Client: My target is a DUF6894 family protein from Roseomonas elaeocarpi, possibly a single domain of it: MPLYYFDTIAGSGLIRDAIGMDYPDDGTARREAIAALPNIAADELPDGDLRIFSVIVRNDKERAIFIADLTLTGRWLR

The starting binder is this nanobody: QVQLVESGGGLVQAGDSLRVSCAGSGFDFEDYVLGWFRQAPGKEREFVASILLANFTEYADSVRGRFTISRDNAESMMYLQMNSLKPEDTAVYYCAAGEYTAGPYTKPSDFDYWGQGTQVTVSS

Computed backbone of the complex, before any changes:
């Protein structure tokens, strides 16, 4: 199975994946990246202005093939 | 053929603001890491700011809080807003583009394509 790398961006923090994970194809790696976003957000969200969370998928040639963003927007209604 | 063209340089006084722009063509702008570097006479090209995919930004310590990098992928434009300019900011400003890899994107070697530069001169 091809190896994929999952870099994460949360606020001012970038965590580059140096280990990777094997998946059957690009579509499976894409689904896993999307599935990871809620957990990343749950770990970070209580604090301040942090509103955008991203996962970048790199293939075994280290080329970025997919990015997913999760964006929180909120406003007071009173 | 990737092309990057800077514009917006000029002569300003210390304390002023100036925005420089970079227009990209020949590539899918949104897929690239972008950066600004500067070179004063007799010095090496130095890192100013970079903006990665998902708009993650990094700044040189000398400009943090004064300069803001941004990108408009729909218009294939990158910007550097420079506030509270100082004479030491005088340099030729270059835009750069590179493919996203595991690099830090704070060194010229991290970037594949370069513009020809725009002169910014800050008088005291």
């Amino acid at each position: 199975m091809p190896l994929y790398y999952f870099d994460t961006i949360a606020g001012s923090g970038l965590i580059r994946d140096a280990i990777g994970m094997d998946y059957p194809d690009d579509g499976t790696a894409r689904r896993e990246a999307i599935a990871a976003l809620p957990n990343i957000a749950a770990d970070e969200l209580p604090d301040g202005d942090l509103r955008i969370f991203s996962v970048i998928v790199r293939n075994d040639k280290e080329r970025a093939i997919f990015i997913a963003d999760l964006t929180l927007t909120g406003r007071w209604l009173r | 053929q990737v092309q990057l063209v800077e514009s917006g340089g000029g002569l300003v006084q210390a304390g002023d603001s100036l925005r420089v722009s970079c227009a990209g063509s020949g590539f899918d702008f949104e897929d690239y890491v972008l950066g600004w570097f500067r070179q004063a006479p007799g010095k090496e090209r130095e890192f100013v700011a970079s903006i990665l995919l998902a708009n993650f930004t990094e700044y040189a310590d000398s400009v943090r809080g004064r300069f803001t990098i941004s990108r408009d992928n729909a218009e294939s434009m990158m910007y550097l807003q420079m506030n509270s300019l100082k004479p030491e900011d005088t340099a030729v400003y270059y835009c750069a583009a590179g493919e996203y890899t595991a690099g830090p994107y704070t060194k010229p070697s991290d970037f594949d394509y370069w513009g020809q530069g725009t002169q910014v001169t800050v008088s005291s």

What does the site look like?

Consultant: It is mostly a surface of strands, where the target's hydrophobic Ile9, Leu14, Ile52, Ile56 and Ile67 lie alongside the charged Asp7 and Arg58. Its loops contribute Arg16 and the stretch from Glu62 to Ala64. The nanobody meets it with CDR2 and CDR3. Residues are numbered sequentially along each chain, without an antibody scheme. All the structures and outcomes we discuss are computed predictions, with nothing measured.

Client: The binder's Glu99, in CDR3, forms a salt bridge with target Arg63. What happens with tryptophan in its place?

Consultant: Predicted binding is essentially unchanged, so the starting design remains the running best. Trp99 lies against Arg63, and that packing may make up for the lost charge pair.

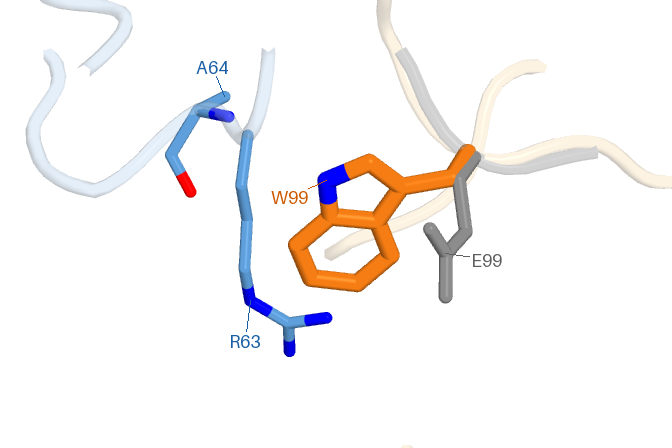
Tryptophan in place of Glu99 near target Arg63 and Ala64, with the old side chain gray, the new one orange and target residues blue. Each close-up shows one of several predicted models, with close polar atoms joined by dashes; the text follows the consensus of the predictions, so the two can differ.

Client: Next door, Tyr100 hydrogen-bonds to the target's Asp7 and Arg16 and rests against Asp7, Ile56, Arg58 and Ala64. What about leucine there?

Consultant: That is a predicted loss, and the variant has no reliable bound arrangement. Leucine lacks both the flat ring and the hydroxyl, which probably suit this partly greasy, partly charged spot.

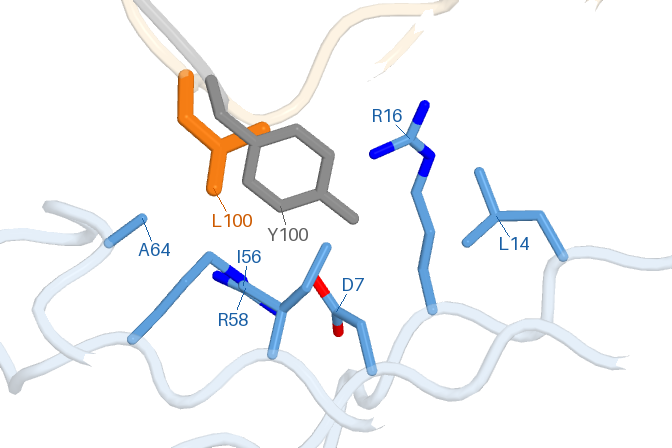
Leucine in place of Tyr100, laid onto the earlier pose, near target Asp7, Arg16, Ile56 and Arg58.

Client: Ala102 in CDR3 only grazes target Arg16, Arg58 and Glu62. How does lysine do in its place?

Consultant: It scores below the running best. Its placement is uncertain, but a long, positive side chain may be hard to accommodate beside those arginines.

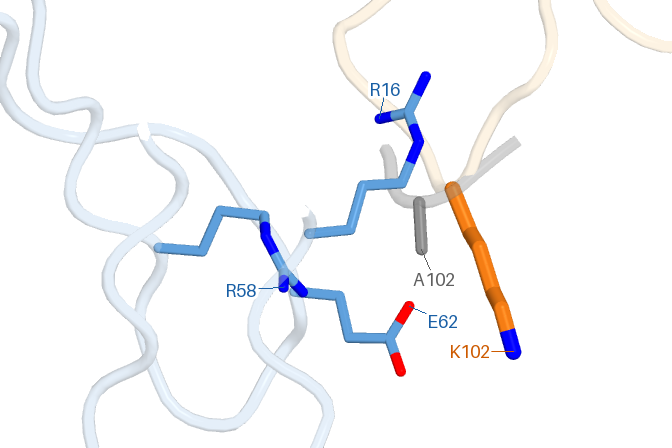
Lysine in place of Ala102, laid onto the earlier pose, near target Arg16, Arg58 and Glu62.

Client: Suppose we combine glutamine in place of Phe56, glutamine in place of Glu99 and tyrosine in place of Ala102. Phe56, in CDR2, covers the target's Ile9, Gly13 and Leu14, while the others sit by its charged loops.

Consultant: The combination is expected to reduce affinity, and no dependable complex emerges. Losing the ring at 56 or adding bulk at 102 could be responsible, but this variant cannot separate them.

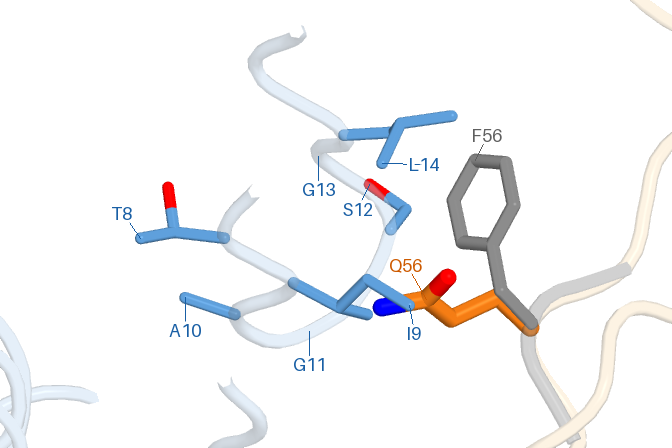
Glutamine in place of Phe56, laid onto the earlier pose, near target Ile9, Gly13 and Leu14.

Client: Gly103 in CDR3 makes a backbone hydrogen bond to target Arg16. What if it becomes leucine?

Consultant: The variant scores about level with the running best. The bond survives, as a backbone interaction can, and the added side chain seems to contribute little.

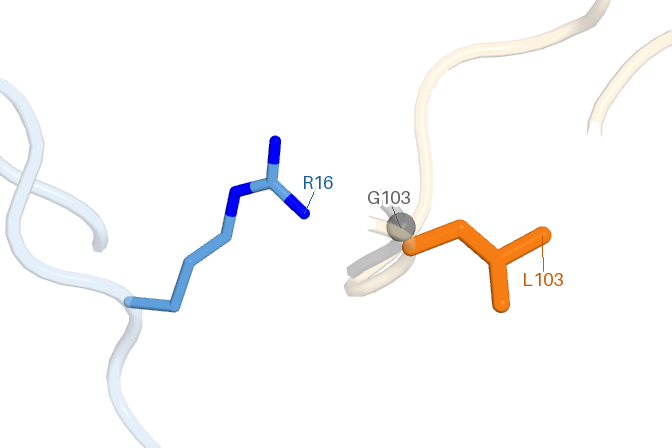
Leucine in place of Gly103, beside target Arg16.

Client: And phenylalanine in place of that same Gly103?

Consultant: Again, predicted binding is about the same. The ring settles against target Leu14 and Arg16, but the backbone bond is gone, so the effects may cancel. Glycine stays.

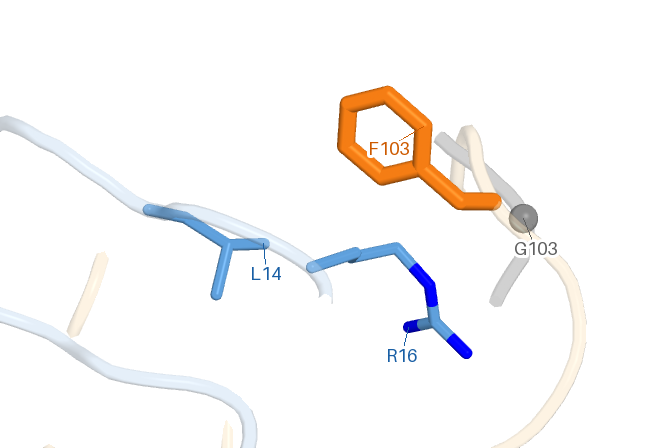
Phenylalanine in place of Gly103, beside target Leu14 and Arg16.

Client: Consider serine in place of Ala54, tyrosine in place of Phe56 and tyrosine in place of Glu99. Ala54, in CDR2, just brushes the target's Ile9, Ser54, Ile67 and Asp69; the others supply the ring packing and salt bridge already described.

Consultant: There is no clear predicted gain or loss, so none is kept. The binder's Ser54 remains peripheral, and Tyr56 covers the same patch as phenylalanine. Tyr99 hardly reaches target Arg63, and the binder's Leu53 loses contact with target Ile56. Helpful and harmful effects could be masking each other.

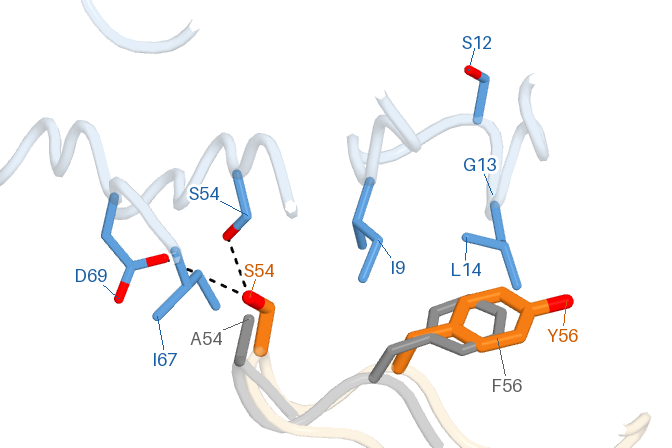
Tyrosine in place of Phe56 and serine in place of Ala54, near target Ile9, Gly13, Leu14 and Ile67.

Client: Back to Tyr100, with its hydrogen bonds to target Asp7 and Arg16. What does lysine do there?

Consultant: It is expected to hurt, and leaves the binding geometry unresolved. Lysine could in principle pair with Asp7, but it gives up the ring and brings positive charge near target Arg16 and Arg58.

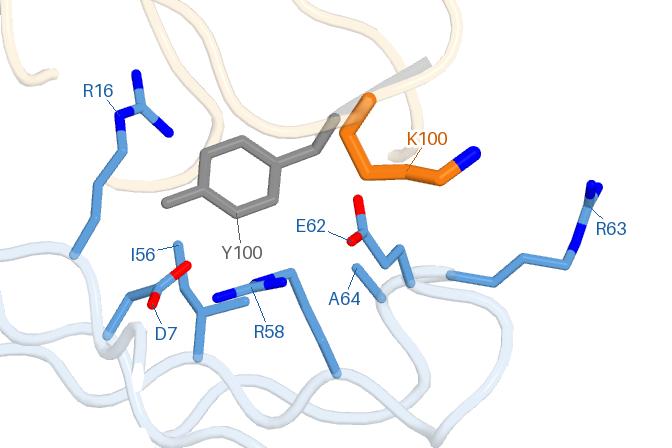
Lysine in place of Tyr100, laid onto the earlier pose, near target Asp7, Arg16, Ile56 and Arg58.

Client: What about proline in place of Leu53, tryptophan in place of Glu99 and serine in place of Thr101? On the target, these originally touch Ile56, pair with Arg63 and make a backbone hydrogen bond to Arg16, respectively.

Consultant: Predicted binding is improved, and this becomes the running best. Pro53, in CDR2, sits against target Ile67. Trp99 lies on target Arg63 and hydrogen-bonds to the backbone of Ala64, while Ser101 loses the Arg16 bond and makes only glancing contacts. The binder's Tyr100 gains a backbone-to-backbone bond with target Ala64, and its Ala102 now presses on target Glu62. CDR3 may be seated better along that loop, but no single change can take the credit; Trp99 alone makes little difference.

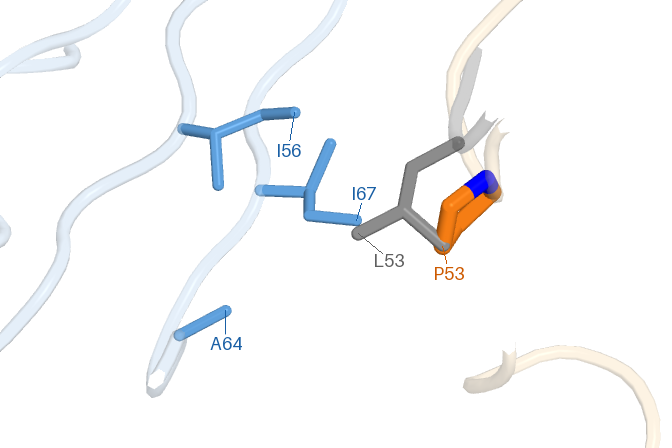
Proline in place of Leu53, near target Ile56, Ala64 and Ile67.

Client: In this design Tyr100 keeps its packing and bonds to target Asp7 and the Ala64 backbone. How does asparagine fare in its place?

Consultant: It brings a large predicted loss, with no trustworthy placement. Asparagine can form hydrogen bonds but is much shorter. Taken with leucine and lysine, this suggests the site needs tyrosine's combination of reach, ring and hydroxyl.

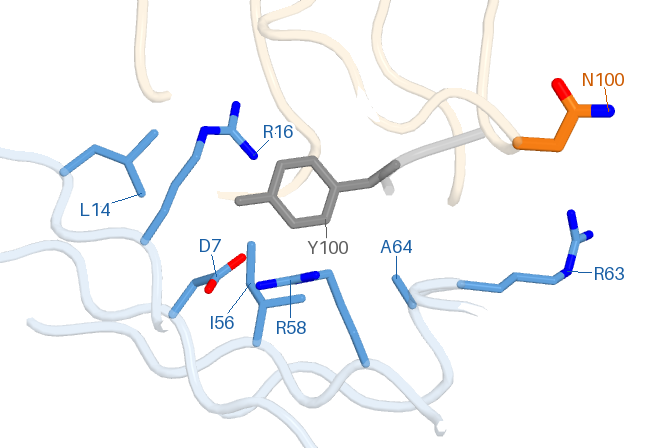
Asparagine in place of Tyr100, laid onto the earlier pose, near target Asp7, Ile56, Arg58 and Ala64.

Client: Phe56 now contacts the target's Ile9, Ser12, Gly13 and Leu14. What about tyrosine in its place, as the only change?

Consultant: That scores above the running best and is carried forward. The ring still covers Ile9, Gly13 and Leu14, and no new hydrogen bond appears, so the contacts don't explain the gain. The earlier neutral combination includes this same change, so its effect may depend on its company.

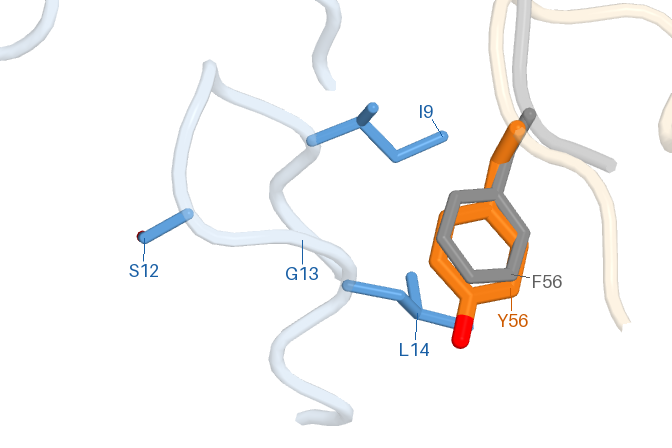
Tyrosine in place of Phe56, against target Ile9, Ser12, Gly13 and Leu14.

Client: Pro104 in CDR3 makes only faint contact with target Arg16. What happens with tryptophan there?

Consultant: It is expected to enhance affinity and joins the running best. Trp104 spreads over target Leu14 and Arg16, and the backbones of the binder's Ser101 and Ala102 gain hydrogen bonds to Arg16. An indole suits both a hydrophobic side chain and arginine's flat, charged tip. Since Phe103 reaches the same residues without benefit, the advantage may lie in adding packing and backbone bonds together.

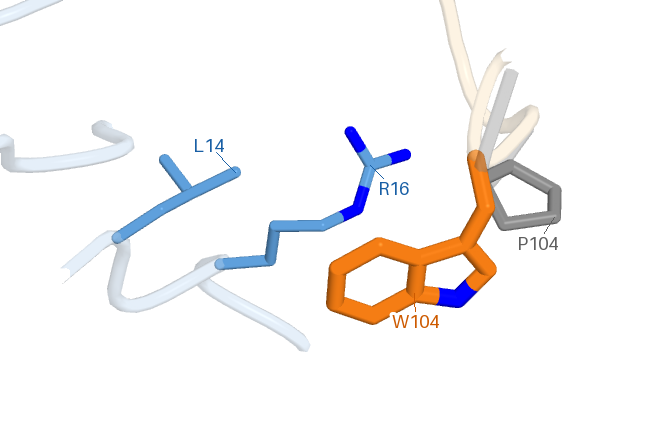
Tryptophan in place of Pro104, beside target Leu14 and Arg16.

Client: Here Tyr56 lies across the target's Ile9, Ser12, Gly13 and Leu14. What about aspartate in its place?

Consultant: Predicted binding is sharply reduced, and the nanobody cannot be placed with confidence. A short, charged side chain is probably a poor substitute for a ring on this largely nonpolar patch, where it would shed water without finding a counter-charge.

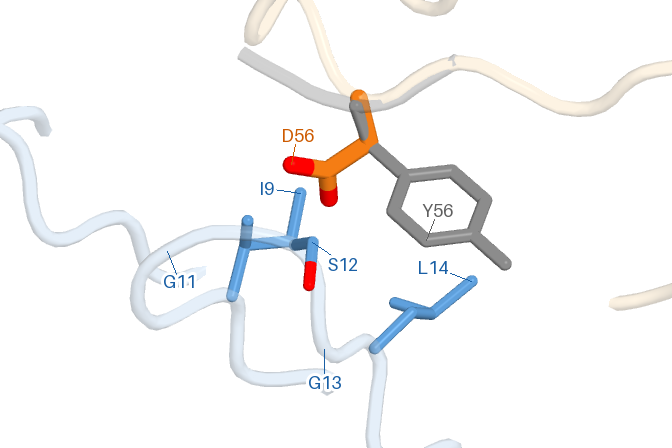
Aspartate in place of Tyr56, laid onto the earlier pose, near target Ile9, Ser12, Gly13 and Leu14.

Client: Take proline in place of Asn55, tryptophan in place of Ser101 and tyrosine in place of Ala102. Asn55, in CDR2, touches target Ile52. The other two bond to target Arg16 through their backbones, and Ala102 also nestles against target Glu62, backbone bonded to backbone.

Consultant: This variant scores far below the running best and yields no reliable contacts. Large rings may crowd a closely fitted CDR3, and proline may distort CDR2, but their shares are unknown.

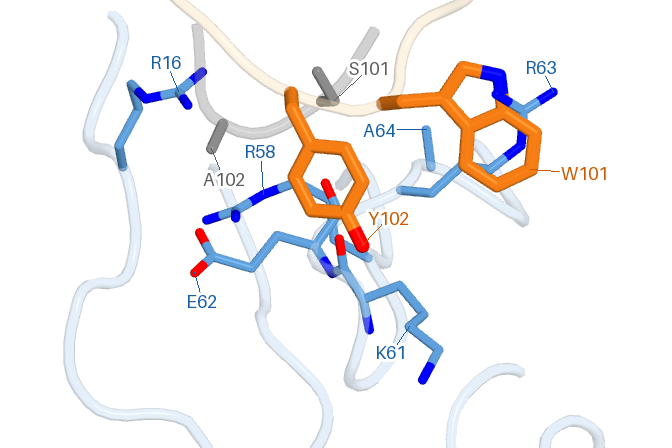
Tyrosine in place of Ala102 and tryptophan in place of Ser101, laid onto the earlier pose, near target Arg16, Arg58, Glu62 and Arg63.

Client: And just tyrosine in place of Ala102, where it meets target Arg16 and Glu62?

Consultant: That alone gives a large predicted loss. The bound geometry is uncertain, but a bulky side chain plausibly keeps the backbone from approaching its hydrogen-bond partners.

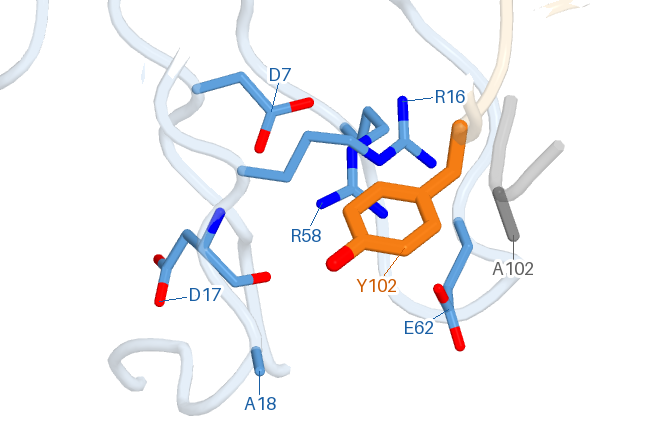
Tyrosine in place of Ala102, laid onto the earlier pose, near target Arg16, Arg58 and Glu62.

Client: What about glutamate in place of Ala102, amid those same contacts?

Consultant: It is expected to hurt badly, again without a dependable complex. Repulsion from target Glu62 could contribute, but positive, negative and aromatic replacements all lose here, so size is the likelier common cause.

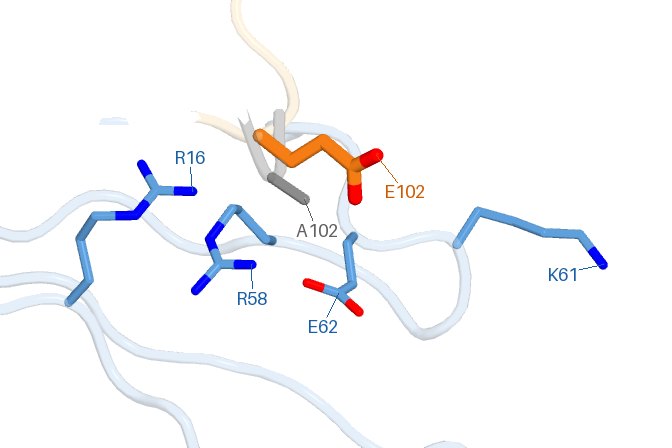
Glutamate in place of Ala102, laid onto the earlier pose, near target Arg16, Arg58, Lys61 and Glu62.

Client: Which design is best overall?

Consultant: The one carrying Pro53, Tyr56, Trp99, Ser101 and Trp104: QVQLVESGGGLVQAGDSLRVSCAGSGFDFEDYVLGWFRQAPGKEREFVASILPANYTEYADSVRGRFTISRDNAESMMYLQMNSLKPEDTAVYYCAAGWYSAGWYTKPSDFDYWGQGTQVTVSS

Its predicted binding is far better than the starting design's, though confidence in the modelled interface is only moderate.

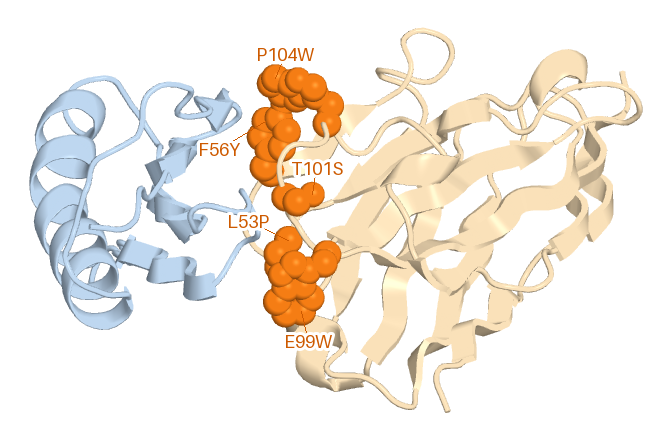
The whole final complex, with the target pale blue, the binder pale orange and side chains that differ from the start as orange spheres.

Client: So what does this target want from a binder?

Consultant: The predictions favor aromatic side chains around a compact stretch of CDR3. Keep the binder's Tyr100 for the mixed surface of target Asp7, Arg16, Ile56 and Arg58. Put a ring at 56, preferably tyrosine in this setting, over target Ile9 and Leu14, and tryptophan at 104 over target Leu14 and Arg16. Keep 102 small, as alanine, with the backbone from 101 to 103 free to bond to Arg16. The binder's Pro53, Trp99 and Ser101 are supported as a group, while 99 and 103 tolerate some variety in the starting design. Avoid trading Tyr100 for a nonaromatic residue, placing aspartate at 56, or adding bulk or charge at 102.